# Mutations in a minibinder against ribonuclease VapC

The target is ribonuclease VapC, a member of a family of toxins from prokaryotic toxin–antitoxin systems. Its binding site is mostly helical, with some loop residues, and mixes aromatic, polar and charged side chains.

Target sequence: MGLIVDTSIIIALERGKISTKAWSNYDQAYINPIVLTELLIGIDRVKDENKRGQCLTFIEYVKSLFTLLPFGIEEAYVYAKIIDNLYKERITIGVHDLLIAATAITYNYPILTLNTKDFKRIPELEVLTVPLKD

Starting 91-residue minibinder: SMKEKIEEKKDEMKSMLYAIMLEMKQNEKAIEEKVGKLKAQGNEDYIYYDALLQEAKRLFSEVTDAYVENNYEELLKLYEEDKALYEEVFG

Backbone model:
């Protein structure tokens, strides 16, 4: 039994607002390449070597906690179906969120996120969240 | 500014704490690999090391809670326990 986490959960983990117990009743937690991409954005622009190293250490920690699910042909078919459904319903959701959702639907895993409003608008997607520490 | 200096020290501490938690997770995975190898070989010693693996998993779970709770004394105690556990398995 597994779940996919989005970037909002990983940011909350980084800030000490949740622990890995947020998904402890699941056998495995996953990310996809879009989540990893969002964590990597901007690192090349960090000029302070110590700060850049701190960011990279956290990314290594994230890679140690989560298994990376690839985005391949199956996800592409699912993504196209999601886009067609949202177009019919005239719903607009960000591309990164839709790509993460496509992975979750492909594997029939719930998504754990703090941004439940947008994800709940996607058909066939089970959406979970957690309370944050104060 | 003083605010910037304080935030720099907080960032440095966070990086060190993530390095500790990363090391503990890596140790857990190394113990898990050893258990898997012994089990595949039919070596019943895997039963002993599987008990140690469960302890390593408990230590990691607790260290992440200690981090969220800002309980750095407990975090460092858990790290010392993890080092001793690793030595028991591989020392």
């Amino acid at each position: 039994m597994g779940l996919i986490v989005d970037t909002s959960i990983i940011i909350a983990l980084e800030r000490g607002k949740i622990s890995t117990k947020a998904w402890s009743n699941y056998d495995q937690a996953y990310i996809n390449p879009i989540v990893l991409t969002e964590l990597l954005i901007g690192i090349d622009r960090v000029k302070d070597e110590n700060k850049r190293g701190q960011c990279l250490t956290f990314i290594e920690y994230v890679k140690s906690l989560f298994t990376l699910l690839p985005f391949g042909i199956e996800e592409a078919y699912v993504y196209a179906k999601i886009i067609d459904n949202l177009y019919k319903e005239r719903i607009t959701i960000g591309v990164h969120d839709l790509l993460i959702a496509a992975t979750a639907i492909t594997y029939n895993y719930p998504i754990l996120t703090l941004n439940t409003k947008d994800f709940k608008r996607i058909p066939e997607l089970e959406v979970l969240t957690v309370p944050l520490k104060d | 500014s003083m605010k910037e200096k304080i935030e720099e020290k907080k960032d440095e501490m966070k990086s060190m704490l993530y390095a500790i938690m990363l090391e503990m997770k890596q140790n857990e995975k190394a113990i898990e690999e050893k258990v898997g190898k012994l089990k595949a070989q039919g070596n019943e010693d895997y039963i002993y090391y599987d008990a140690l693996l469960q302890e390593a998993k408990r230590l990691f779970s607790e260290v992440t809670d200690a981090y969220v709770e800002n309980n750095y004394e407990e975090l460092l105690k858990l790290y010392e326990e993890d080092k001793a556990l690793y030595e028991e398995v591989f020392g």

The binder's first helix lies along target Glu14 and the stretch from Gln54 to Ser64, while its second mainly meets target Gly16 to Lys21. The structures and binding effects described here all come from computation, and none has been measured. Each variant is compared with the parent sequence, meaning the best design so far.

## D65S

D65S is predicted to weaken binding and is not kept. Binder Asp65 hydrogen-bonds to target Ser19 and forms a salt bridge with target Lys21. With serine the binder cannot be placed reliably, plausibly because the charge pairing is gone.

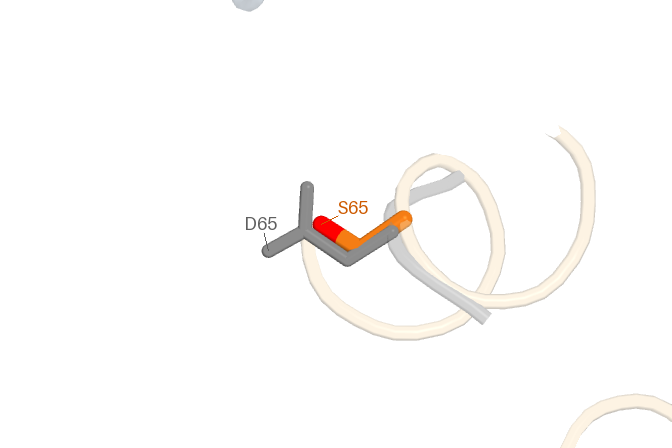
D65S, with the old binder overlaid on the new pose, the old side chain gray and the new orange; target residues, otherwise blue, are too distant to appear. In every panel, a dashed line is a polar contact in that particular model; only those that persist from model to model count as bonds in the text.

## Y18R+L22F+Y67M+N70E

Y18R+L22F+Y67M+N70E is strongly disfavored by the calculation. It removes two binder tyrosines that hydrogen-bond to the backbone of target Glu14, along with a leucine resting on target Glu60 and Tyr61. No dependable complex emerges, and no single mutation can be blamed.

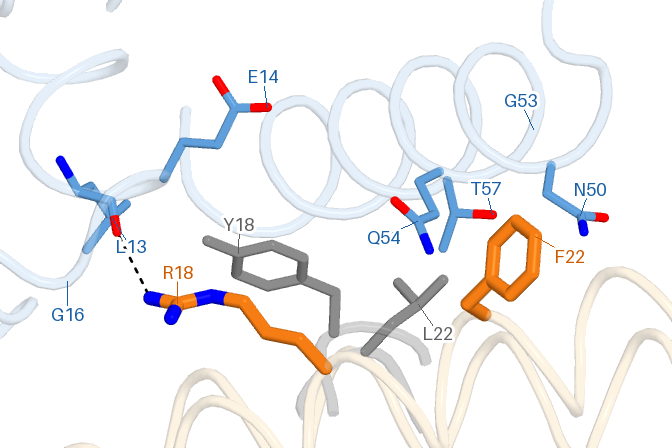
Y18R and L22F near target Glu14, Gln54 and Thr57.

## Y18F

Y18F is predicted to strengthen binding greatly and enters the parent sequence. Losing the hydroxyl costs the hydrogen bond to the target's Glu14 backbone, but the ring still lies against Glu14 and Phe58 and now reaches target Tyr61. This aromatic patch appears to suit a nonpolar ring.

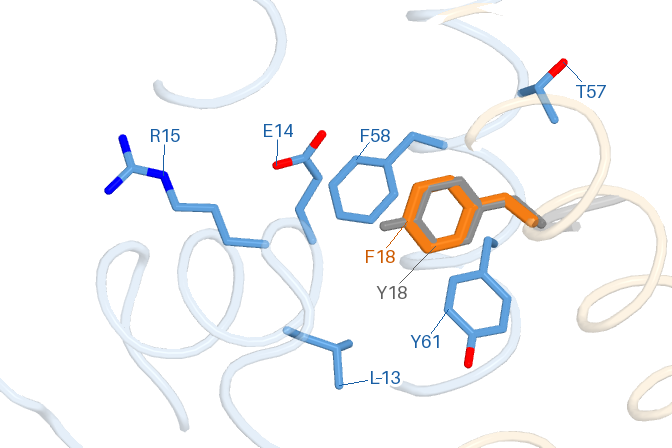
Y18F among target Glu14, Phe58 and Tyr61.

## T64Y

T64Y is computed to be highly unfavorable. Binder Thr64 sits against target Thr20 and hydrogen-bonds to it, whereas tyrosine leaves the binding mode uncertain. The ring is probably too bulky for this close approach.

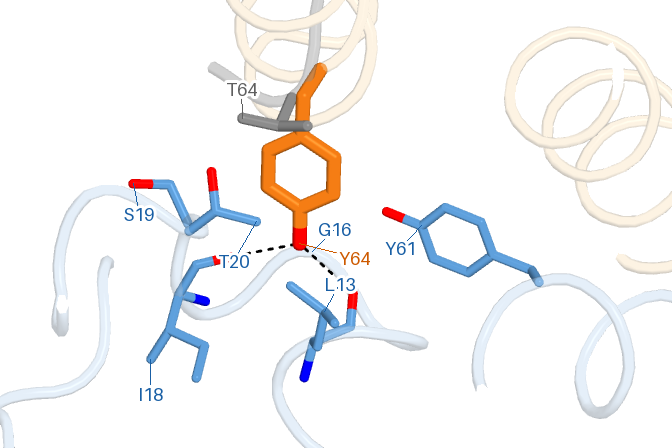
T64Y beside target Ser19, Thr20 and Tyr61.

## S61D

The calculation favors S61D, which is carried forward. Binder Ser61 only grazes target Lys21, and aspartate grazes both Thr20 and Lys21, while binder Thr64 loses its packing against Thr20. Attraction to the lysine's positive charge may explain the gain.

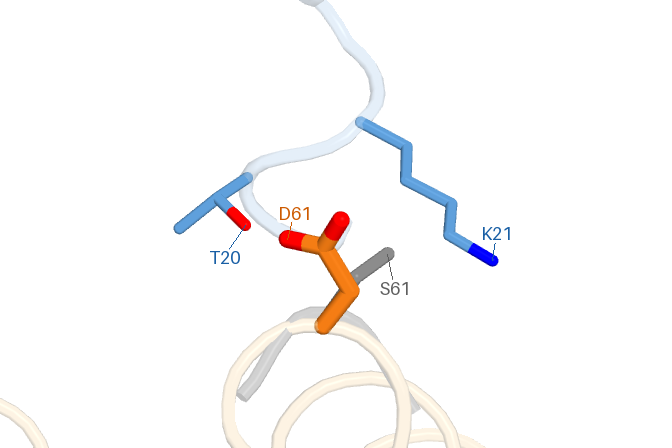
S61D near target Thr20 and Lys21.

## T64S

T64S is predicted to be tolerated, with no clear change, and is not adopted. Binder Thr64 now meets the target only lightly. Serine hydrogen-bonds to both backbone and side chain of target Thr20, and binder Phe60 also reaches that residue, yet these contacts bring no net benefit.

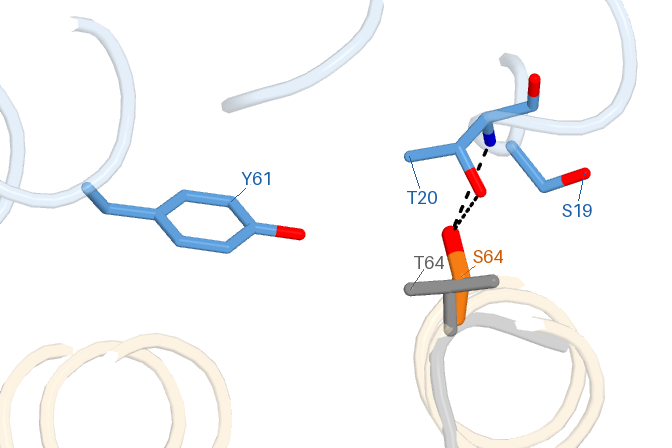
T64S with target Ser19, Thr20 and Tyr61.

## D11I

D11I is computed to be unfavorable. Binder Asp11 skims target Gln54, whereas isoleucine rests against Asn50, Lys51 and Gln54. Binder Lys14 gains contacts too, but binder Phe18 trades target Tyr61 for Gln54, which may outweigh the additions.

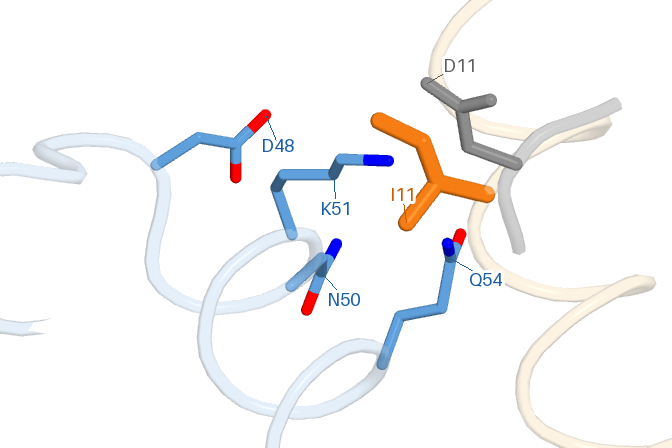
D11I near target Asp48, Asn50, Lys51 and Gln54.

## L22I

L22I is predicted to be very damaging. Both side chains contact target Glu60 and Tyr61, so local contacts do not explain the loss. Farther along the helix, binder Ser15 leaves target Gln54 and binder Asp11 approaches the like-charged target Asp48, suggesting a less comfortable seating.

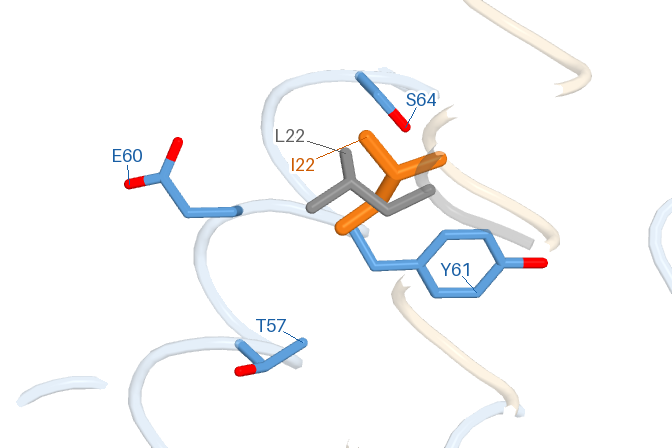
L22I beside target Thr57, Glu60, Tyr61 and Ser64.

## S15T+L22I+T64S

S15T+L22I+T64S is predicted to be advantageous and becomes the parent sequence. Binder position 15 switches from target Gln54 to Thr57, binder Ile22 retains the leucine's partners, and binder Ser64 hydrogen-bonds to target Thr20. Since L22I alone is strongly disfavored and T64S neutral, the mutations seem to depend on one another. S15T is not tested separately.

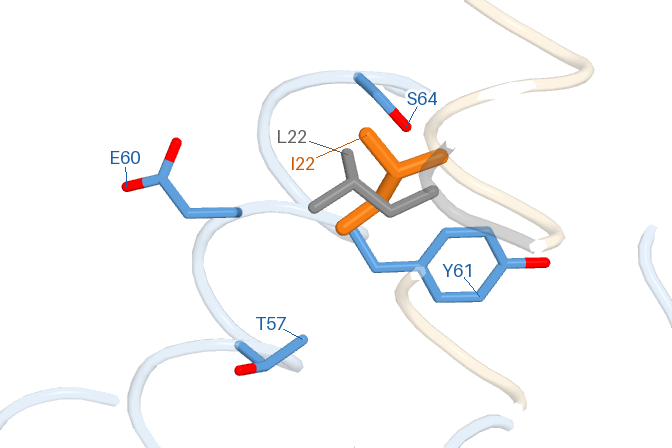
L22I within the triple mutation, with target Thr57, Glu60, Tyr61 and Ser64.

## A19K

A19K leaves predicted binding essentially unchanged, and the parent sequence stays. Alanine and lysine alike only brush target Thr57. A new hydrogen bond from binder Glu8 to target Asn50 brings no evident advantage.

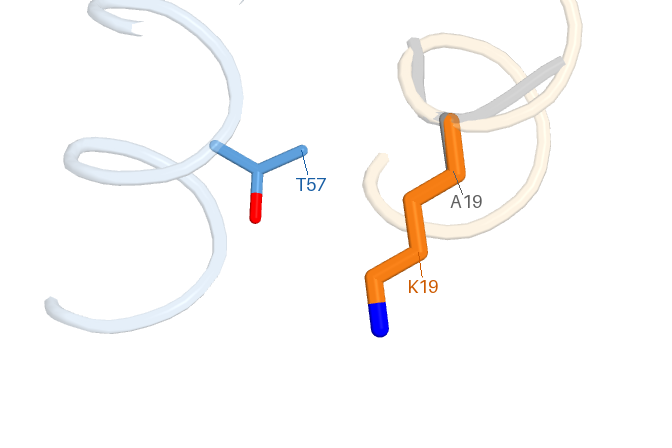
A19K next to target Thr57.

## E44K

The calculation strongly disfavors E44K. Neither residue at this second-helix position makes lasting contact with the target, so the interface offers no explanation. The charge reversal might affect the binder's own fold or its overall electrostatics.

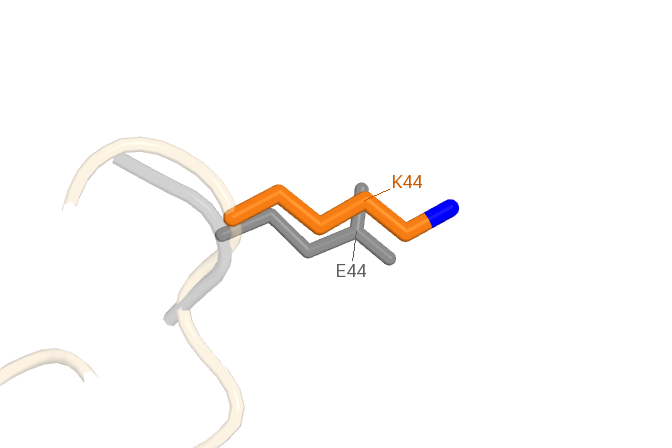
E44K, with no target residue near enough to show.

## F18T

F18T is predicted to weaken binding sharply. Binder Phe18 spans target Glu14, Gln54, Phe58 and Tyr61, whereas threonine reaches only Thr57 and Tyr61. Binder Lys14 also loses its salt bridge and hydrogen bond to target Glu14. Threonine is probably too small to cover the patch.

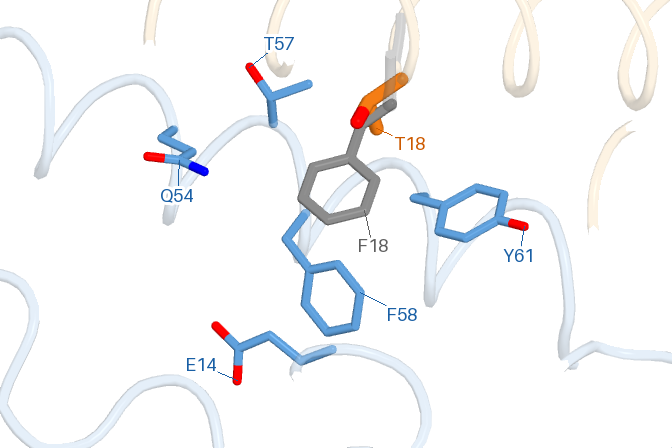
F18T among target Glu14, Thr57, Phe58 and Tyr61.

## F18Y+D61I+V68A

F18Y+D61I+V68A is computed to be roughly neutral and is not retained. Binder Tyr18 keeps target Phe58 and Tyr61. Binder Ile61 gives up a hydrogen bond to target Thr20 but lies against Lys21 and Ser24, and binder Ala68 holds only target Gly16 of the valine's partners. Given the earlier preference for phenylalanine, compensation or the changed background may be involved.

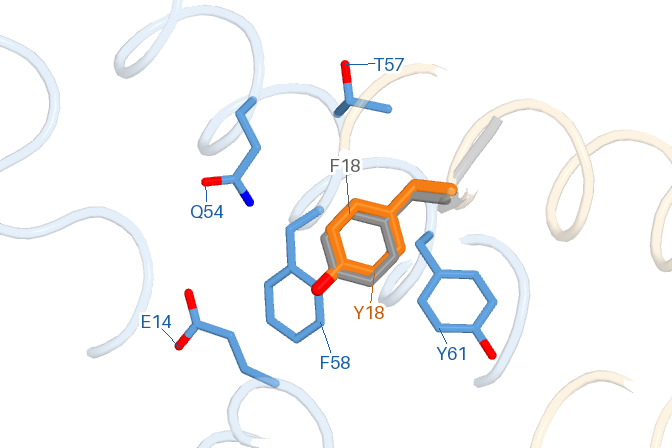
F18Y with target Glu14, Gln54, Phe58 and Tyr61.

## K14N+F18S+I22K

K14N+F18S+I22K is predicted to be severely damaging. It removes the binder's charge partner for target Glu14 and its ring against target Phe58, and puts a charge where isoleucine meets target Tyr61. No trustworthy arrangement results, and the individual effects cannot be separated.

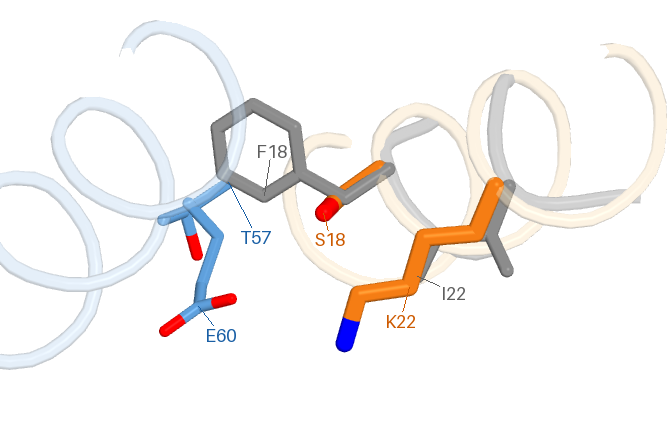
F18S and I22K near target Thr57 and Glu60, with the old binder overlaid on the new pose.

## F18N

F18N is heavily disfavored by the calculation. With asparagine in place of the ring that covers target Phe58 and Tyr61, the binder has no well-defined placement. As with threonine, a small polar side chain seems a poor match.

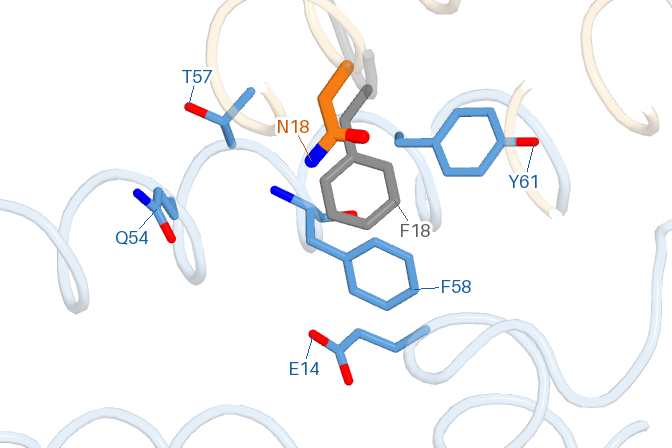
F18N near target Gln54, Phe58 and Tyr61.

## D11I+A19K+Q26N+E69D

D11I+A19K+Q26N+E69D is predicted to strengthen binding and becomes the parent sequence. Binder Ile11 removes a negative charge near target Asp48, contacts Asn50, Lys51 and Gln54, and hydrogen-bonds to Gln54 through its backbone. Binder Lys19 settles against target Thr57, while binder Asn26 and Asp69 only skim the target. D11I alone is unfavorable on an earlier parent and A19K alone is neutral, so the gain belongs to the combination.

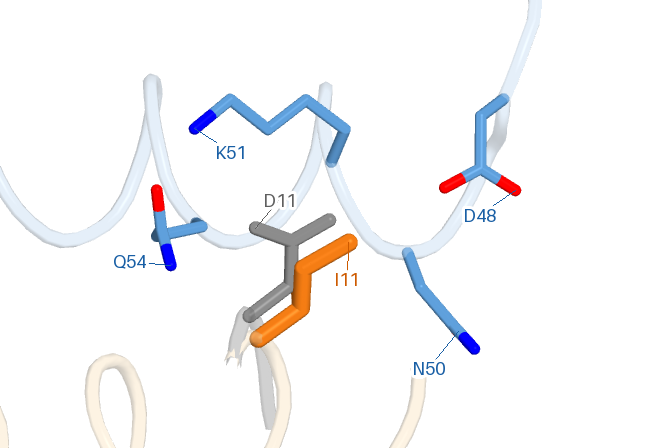
D11I within the combination, beside target Asp48, Asn50, Lys51 and Gln54.

## E8L+K19N+D69I

E8L+K19N+D69I is computed to be unfavorable and is dropped. Binder Leu8 gains packing against target Asn50, binder Asn19 largely loses target Thr57, and binder position 69 stays marginal. The loss at Thr57 may contribute, but it is not isolated.

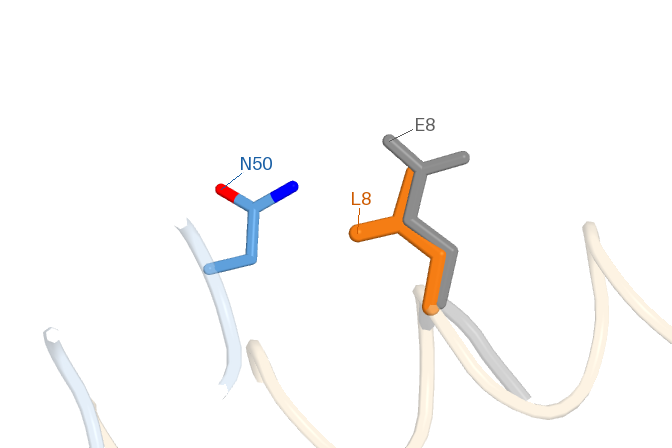
E8L next to target Asn50.

## The resulting design

The best design carries D11I+S15T+Y18F+A19K+L22I+Q26N+S61D+T64S+E69D. It is strongly favored over the start by the calculation, and its interface is modelled with confidence.

Final sequence: SMKEKIEEKKIEMKTMLFKIMIEMKNNEKAIEEKVGKLKAQGNEDYIYYDALLQEAKRLFDEVSDAYVDNNYEELLKLYEEDKALYEEVFG

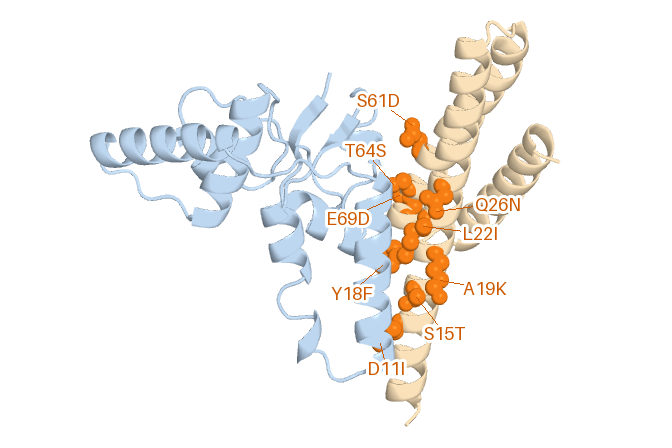
The whole final complex, with the target pale blue, the binder pale orange and side chains that differ from the start as orange spheres.

## What the predictions favor against VapC

The clearest preference is for an aromatic ring, ideally phenylalanine, at binder position 18 against target Phe58 and Tyr61. Binder Met21, Ile22 and Phe60 complete the nonpolar cover of Tyr61, while binder Lys14 and Tyr67 hydrogen-bond to the backbone of target Glu14. Binder Ile11, Thr15 and Ile22 are supported only within combinations, and should not be assumed to transfer singly.

On the second helix, the predictions favor aspartates at binder positions 61 and 65 near target Lys21, and a small hydroxyl side chain at 64 facing target Thr20. Binder Val68 covers the target loop around Gly16, although alanine is tolerated in one combination. The calculations argue against small polar residues at binder position 18, a bulky ring at 64, loss of the charge at 65, and lysine at 44, even though it lies outside the interface.